The target is an NlpC/P60 domain-containing protein from Gammaproteobacteria, possibly a single domain of it.

Target sequence: MAHWSEKYVGLPYVEGEMDCAGLAREVQRREFGRVIDLPSERAPGLRGLHRQIEALKTTYATPTGSPQDGDGVLMVSRGALDHIGIYCDIGGEPWVLHAMRGCAQVCLHRLRDLDGLNLTVEGFYQWLEN

Starting nanobody, numbered sequentially rather than by an antibody scheme: QVQLQESGGGLVQAGGSLRLSCAASAALSSFFIVGWYRQAPGKERAAAAAASNSGTTFAADSVKGRFTISRDNAKNTVYLQMNSLKPEDTAVYYCAAIDNDDPIRVYWGQGTQVTVSS

Co-folded model of the target and the binder:
């Protein structure tokens, strides 16, 4: 049985268009009927992006210890918040759907495989509906 | 329905260059993103390069600095200039276009073979 995430896999990564924020907005709108107003523009530099993500996670989401399909996955690279993905429960196994620069496209990875991508999960977030 | 037709593939020696063309049956302004994907033997199809309607381009790390995507809106044609080709670039190359109004709708070409010999 096909999971809803499969339709997004392979979409090309283009910063400001189909990036982590763009993917999150489209998935929430299309699959879950939610409007989340994530900014399209990334703050410059690693420190700027980190501060931007910190501000956004309290505005649009609340932490959860029990993530469900569609919830946000916040990830850290090189000690800073870097990357947002979408939690996917596929056959009872946790996966993340994310627009990843290193893949040049939207990718689907098991959470347990993220270390091989130099990513660690900071936490899971339930989106706040506007 | 949108049709995409690739051309320009072939056999080339390592270090050589090729220019792939993708003719679209619709104006390129109808597409949010146009791009080139490739499928090497035994591997999944993966994005190589992409360009947005706003002019932002992206290239996968494996081809960055060697491959350049461009558009000719007057001819409804997307190009991939491939320089410094390596045997690992051997693949079927597919043109792809993302619908401007539905960003999960992807139109695909039939593919063109590029073979790089050592």
């Amino acid at each position: 049985m096909a999971h809803w995430s499969e339709k997004y896999v392979g979409l090309p990564y283009v910063e400001g268009e189909m990036d982590c924020a763009g993917l999150a907005r489209e998935v929430q709108r299309r699959e879950f009927g939610r409007v989340i107003d994530l900014p399209s523009e990334r703050a410059p530099g690693l420190r700027g992006l980190h501060r931007q993500i910190e501000a956004l996670k309290t505005t649009y989401a609340t932490p959860t210890g029990s993530p469900q399909d569609g919830d946000g996955v916040l990830m850290v690279s090189r000690g800073a918040l870097d990357h947002i993905g979408i939690y996917c429960d596929i056959g009872g196994e946790p996966w993340v759907l994310h627009a990843m620069r290193g893949c040049a496209q939207v990718c689907l990875h098991r959470l347990r495989d993220l270390d091989g991508l130099n990513l660690t999960v900071e936490g899971f977030y339930q989106w706040l509906e506007n | 329905q949108v049709q995409l037709q690739e051309s320009g593939g072939g056999l080339v020696q390592a270090g050589g260059s090729l220019r792939l063309s993708c003719a679209a049956s619709a104006a390129l302004s109808s597409f949010f993103i146009v791009g080139w994907y490739r499928q090497a033997p035994g591997k999944e199809r993966a994005a190589a390069a992409a360009a947005s309607n706003s002019g932002t381009t992206f290239a996968a790390d494996s081809v960055k600095g060697r491959f350049t995507i461009s558009r000719d809106n007057a001819k409804n044609t997307v190009y991939l200039q491939m320089n410094s080709l390596k045997p690992e670039d051997t693949a079927v190359y597919y043109c792809a276009a993302i619908d401007n109004d539905d960003p999960i709708r992807v139109y695909w070409g039939q593919g063109t073979q590029v073979t790089v010999s050592s």

All structures and binding outcomes described here are computed predictions, with no affinity measurements behind them.

The first variant changes the nanobody's Phe32 to Tyr, in CDR1, and is predicted to improve binding. Phenylalanine rests against Glu17 in a target loop. Tyrosine keeps that contact and adds hydrogen bonds to the backbone of the target's Glu17 and Met18, so the benefit probably comes from a hydroxyl that reaches polar atoms without displacing the ring. This variant becomes the template, the best design so far, on which further substitutions are made.

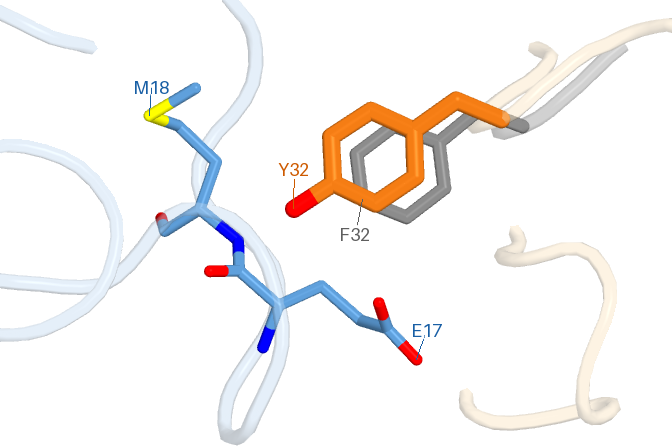
Phe32 to Tyr beside the target's Glu17 and Met18, with the old side chain in gray, the new one in orange and target residues in blue. These views use one predicted model apiece and draw its polar contacts as dashes; a bond that most other predictions lack is treated as absent in the text.

Changing the neighboring CDR1 residue, Ile33 to Phe, makes predicted affinity fall sharply. Isoleucine lies against the target's Pro12 and Val14, a good match of nonpolar surfaces. With phenylalanine, no reliable binding arrangement emerges, so there are no new contacts to interpret. The larger ring may be hard to accommodate in this template, which keeps Ile33.

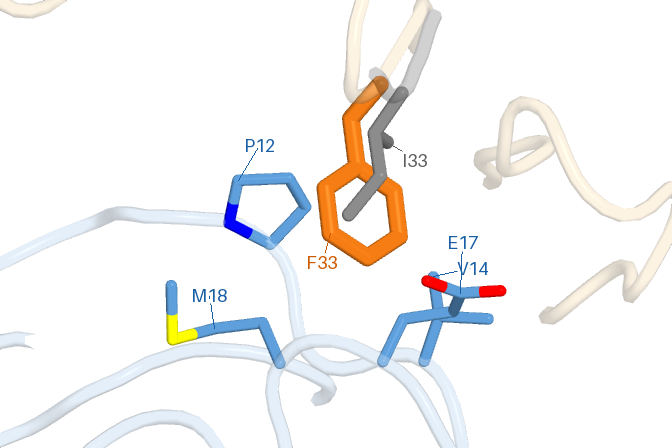
Ile33 to Phe, laid onto the template's pose, near the target's Pro12, Val14, Glu17 and Met18.

In CDR3, Ile104 to Phe leaves predicted binding about the same. Isoleucine touches the target's helical residues Lys7, Tyr8 and Arg30; phenylalanine gives up Lys7 but reaches Leu11, Met18 and Glu26. Elsewhere, the nanobody's Ala47 and Ile98 gain packing and its Asn100 hydrogen-bonds to the target's Arg30, while its Pro103 leaves Glu26. This rearrangement brings no evident net benefit, and Ile104 stays.

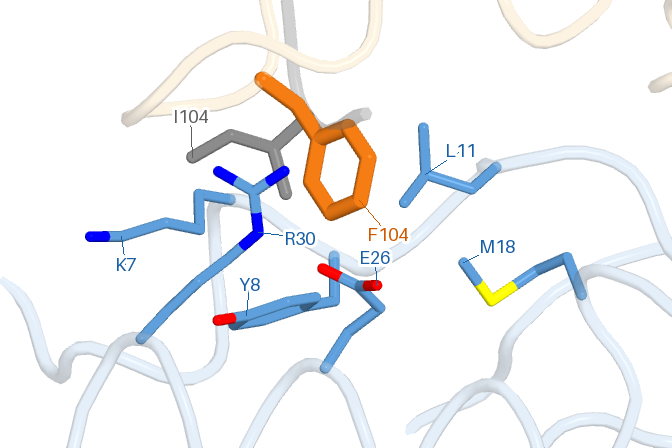
Ile104 to Phe among the target's Lys7, Tyr8, Leu11, Met18, Glu26 and Arg30.

Ile104 to Trp is predicted to bind far worse than the template. The packing against the target's Lys7, Tyr8 and Arg30 gives way to a complex that cannot be modelled with confidence. Since this site accepts isoleucine and phenylalanine, the fused rings of tryptophan plausibly exceed the available space. The substitution is dropped.

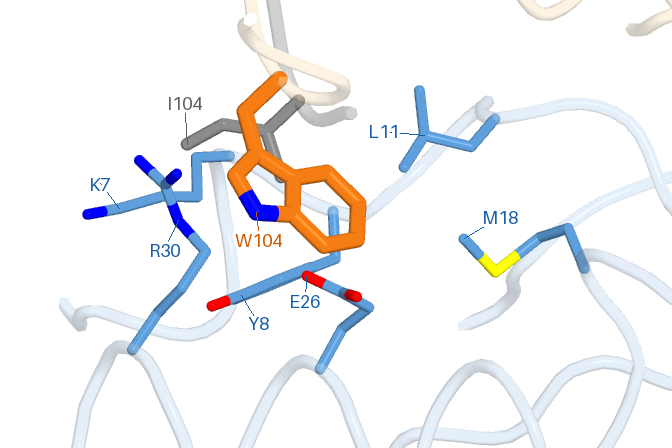
Ile104 to Trp with the target's Lys7, Tyr8, Leu11, Met18, Glu26 and Arg30.

Predicted affinity rises with Phe58 to Asp, in CDR2. The ring contacts the target's Tyr13, Val14, Arg101 and Ala104, whereas aspartate retains only Tyr13 and Val14 and adds a hydrogen bond to the backbone of Glu15. That bond may outweigh the lost packing, the like charge of Glu15 nearby, and the loss of a hydrogen bond from the nanobody's Ser54 to the target's Glu17. Asp58 joins Tyr32 in the template.

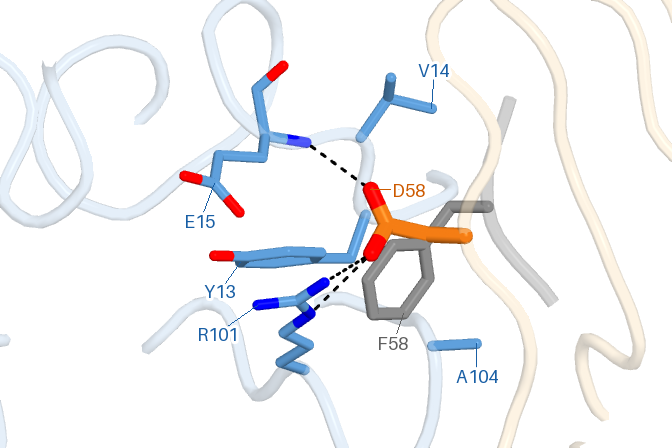
Phe58 to Asp near the target's Tyr13, Val14, Glu15, Arg101 and Ala104.

Ile33 to Phe, now made on the template carrying Asp58, is again predicted to impair binding severely. Isoleucine still sits against the target's Pro12 and Val14, and the phenylalanine variant again has no dependable placement on the target. The change in CDR2 evidently does not help the ring fit, and the template is unchanged.

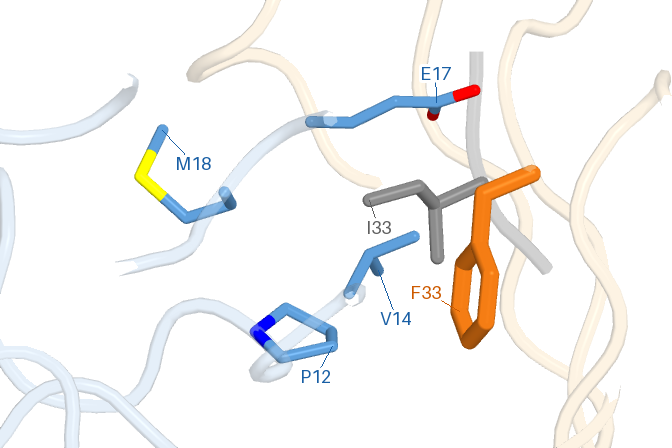
Ile33 to Phe beside the target's Pro12, Val14, Glu17 and Met18.

Combining Ile33 to Phe with Pro103 to Ser, in CDR3, is predicted to improve binding. Phe33 covers the target's Pro12 and Val14 and extends to Glu17 and Met18. Ser103 only grazes the target's Lys7, whereas proline leaned on Glu26. In the nanobody's CDR2, Ala50 gains packing against Pro12, and Ser54 and Thr56 gain hydrogen bonds to Glu17, although Tyr32 loses its hydrogen bonds and its contact with Glu17.

Because Phe33 alone scores far below the same template, its acceptance appears to depend on the change at position 103. Removing proline's backbone constraint may let CDR3 adjust so that the ring can settle. Ser103 is not tried alone, however, so the gain cannot be divided between them. Both enter the template.

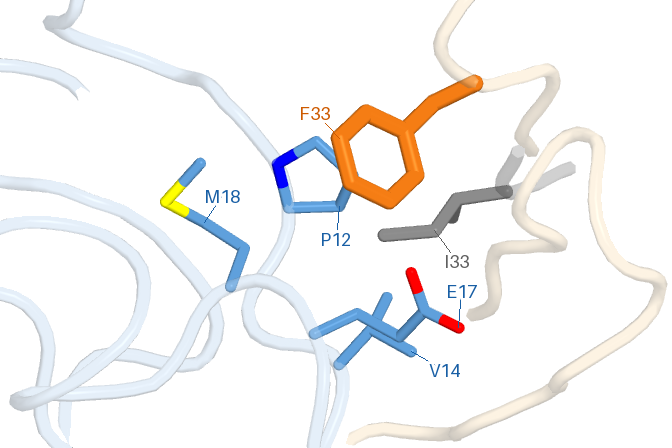
Ile33 to Phe against the target's Pro12, Val14, Glu17 and Met18.

Asp58 to Pro together with Ser103 to Phe scores far below this template in predicted binding. By now Asp58 forms a salt bridge with the target's Arg101 as well as its bond to the Glu15 backbone, while Ser103 has little contact. Proline can supply neither interaction, and phenylalanine adds considerable bulk to CDR3. No trustworthy complex is obtained, and either substitution could be responsible. Neither is kept.

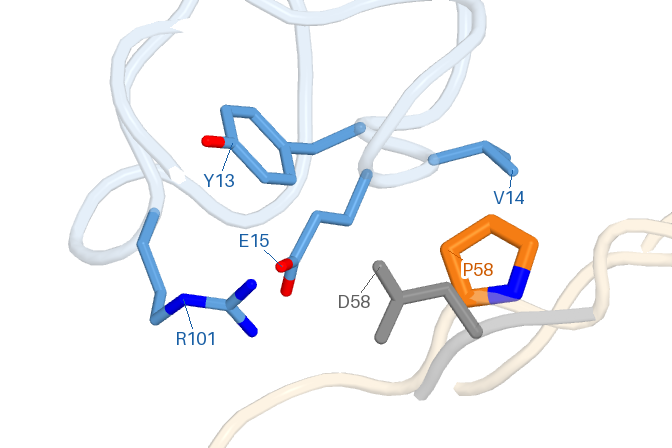
Asp58 to Pro, laid onto the template's pose, near the target's Tyr13, Val14, Glu15 and Arg101.

The pair Tyr32 to Leu and Asn100 to Gln is predicted to be very harmful. Tyr32 now only brushes the target's Met18, Glu26 and Arg30, and leucine makes no lasting contact. In CDR3, Asn100 hydrogen-bonds to Arg30, which the longer glutamine scarcely reaches. The nanobody also loses Thr56 packing against the target's Glu17 and the backbone bond from Asp102 to Lys7. The lost polar bonds may contribute, but the two substitutions cannot be separated, and both are discarded.

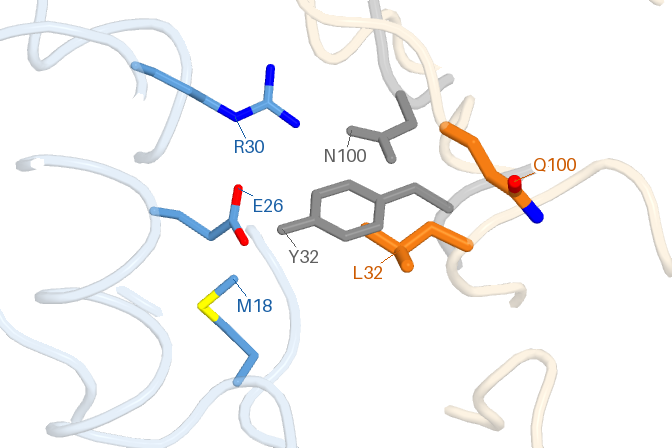
Tyr32 to Leu and Asn100 to Gln with the target's Met18, Glu26 and Arg30.

Asp102 to Ser, in CDR3, is predicted to be harmless, though no improvement. Both residues hydrogen-bond to the target's Lys7 through their own backbone, which probably explains why the side chain matters little. The salt bridge that Asp102 makes with the target's Arg30 in the starting design is already absent. The template retains aspartate.

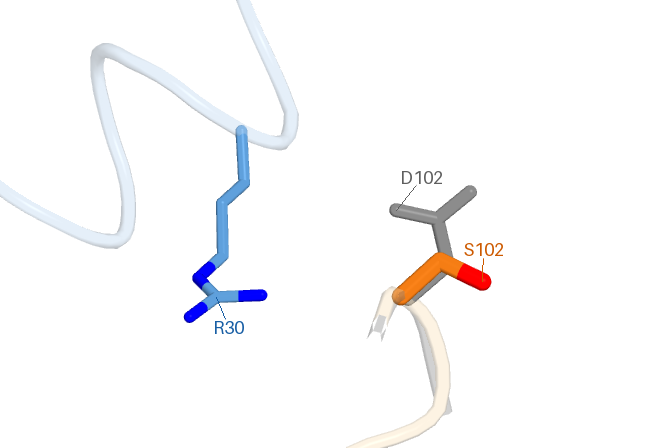
Asp102 to Ser near the target's Arg30.

Predicted affinity falls steeply when Ile98 to Ala is combined with Asp101 to Arg, both in CDR3. Ile98 lies against the target's Leu11 and Pro12, and the backbone of Asp101 hydrogen-bonds to the target's Arg30. The variant's position on the target is too uncertain to assign contacts. Alanine removes nonpolar surface, and arginine would bring positive charge near Arg30, so either could do the damage. Neither is carried forward.

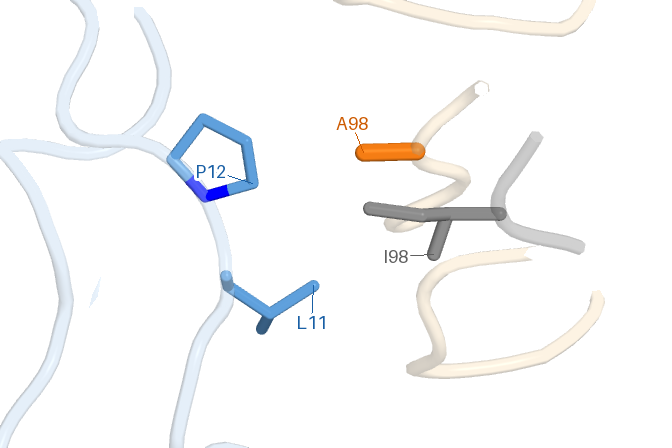
Ile98 to Ala beside the target's Leu11 and Pro12.

Asp58 to Asn is predicted to bind worse. The amide touches the target's Tyr13 and bonds to its backbone, replacing aspartate's contacts with Val14, Glu15 and Arg101. The nanobody's framework gains contacts with the target's Gly102 and Gln105, but its Ser52 and Thr56 lose their hold on Glu17. As the two side chains are similar in size, the negative charge seems to be worth more beside Arg101 than it costs beside Glu15. Asp58 remains.

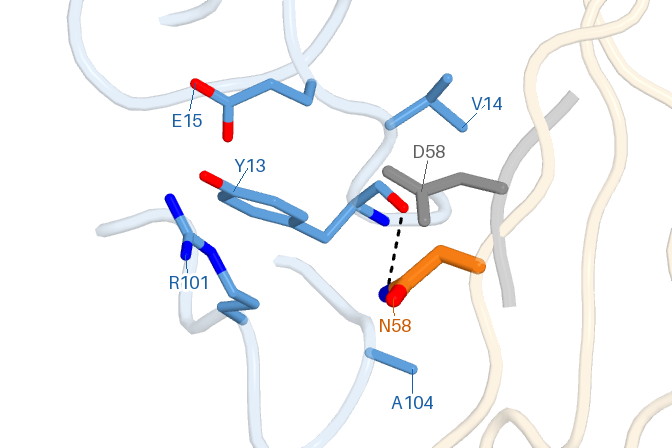
Asp58 to Asn among the target's Tyr13, Val14, Glu15, Arg101 and Ala104.

With Thr56 to Val, in CDR2, predicted affinity is essentially unchanged. Valine has nearly the shape of threonine and preserves the packing against the target's Val14 and Glu17, but cannot hydrogen-bond to Glu17. Shape therefore seems more important here than the hydroxyl, perhaps because the nanobody's Ser54 also bonds to that glutamate. The template keeps Thr56.

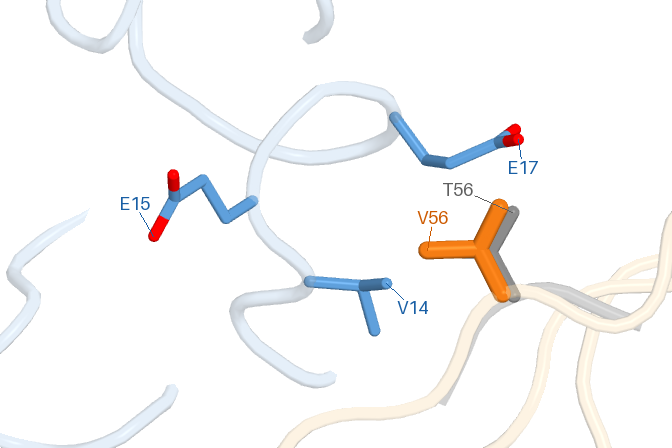
Thr56 to Val near the target's Val14, Glu15 and Glu17.

Phe33 to Arg is predicted to impair binding greatly. The ring spans the target's Pro12, Val14, Glu17 and Met18, while the arginine variant yields no convincing complex. Although arginine might in principle pair with Glu17, this patch is mostly nonpolar and probably accepts a charged group poorly. Phe33 is retained.

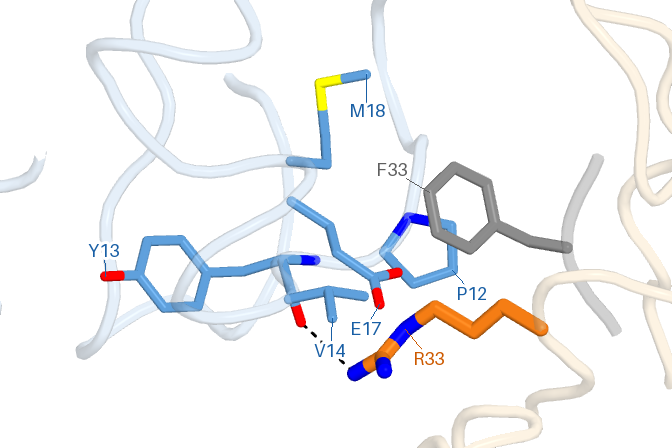
Phe33 to Arg with the target's Pro12, Tyr13, Val14, Glu17 and Met18.

Thr57 to Gln, in CDR2, combined with Asn100 to Tyr scores below the template in predicted binding. Threonine's faint contact with the target's Val14 disappears, and Tyr100 trades the hydrogen bond to Arg30 for packing against Met18 and Glu26. The nanobody's Tyr32 regains Glu17 and its Asp58 touches Tyr13, but Ser52 and Thr56 lose packing against Glu17, and Asp61 loses its salt bridge to the target's Arg101. The new packing apparently fails to compensate, although neither substitution is isolated. Both are set aside.

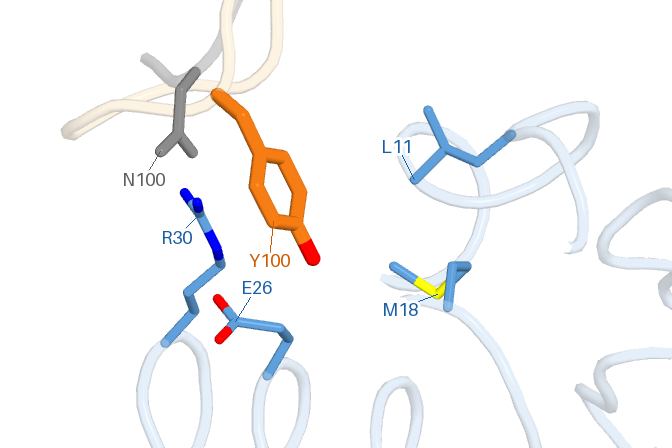
Asn100 to Tyr near the target's Leu11, Met18, Glu26 and Arg30.

The best design overall thus carries Phe32 to Tyr, Ile33 to Phe, Phe58 to Asp and Pro103 to Ser. It is predicted to bind far better than the starting nanobody, with a confidently modelled interface.

Final sequence: QVQLQESGGGLVQAGGSLRLSCAASAALSSFYFVGWYRQAPGKERAAAAAASNSGTTDAADSVKGRFTISRDNAKNTVYLQMNSLKPEDTAVYYCAAIDNDDSIRVYWGQGTQVTVSS

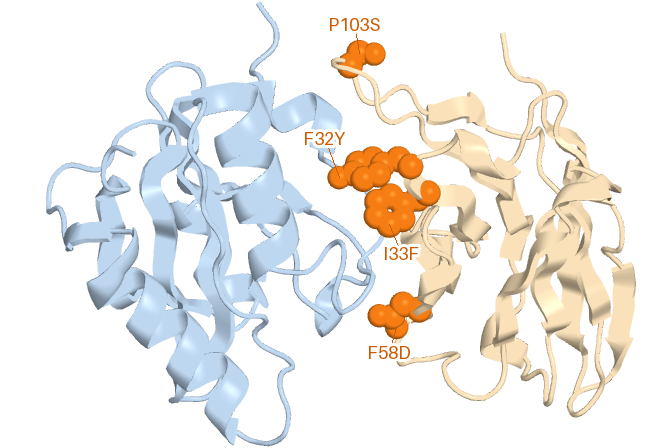
The final complex, with the target in pale blue, the nanobody in pale orange and the side chains that differ from the start as orange spheres.

The predictions favor nonpolar cover for the target's Leu11, Pro12, Val14 and Met18, supplied largely by the nanobody's Ile98 and Phe33, with the latter accepted only alongside Ser103. Nanobody position 104 suits isoleucine or phenylalanine against the target's Tyr8 and Arg30. Around this packing, the favored design places Asp58 and Asp61 by the target's Arg101, small CDR2 side chains by Glu17, and Asn100 by Arg30. Its framework residues Tyr37 and Ala47 hydrogen-bond to the target's Gly10 and Gln105. Tyrosine is preferred to phenylalanine at nanobody position 32, although its early hydrogen bonds do not persist, and positions 56 and 102 tolerate valine and serine, respectively.

On the nanobody, the predictions disfavor arginine at 33, Phe33 with Pro103, tryptophan at 104 and loss of the negative charge at 58. They also suggest caution in replacing Ile98 or Asn100, though those positions are changed only in pairs.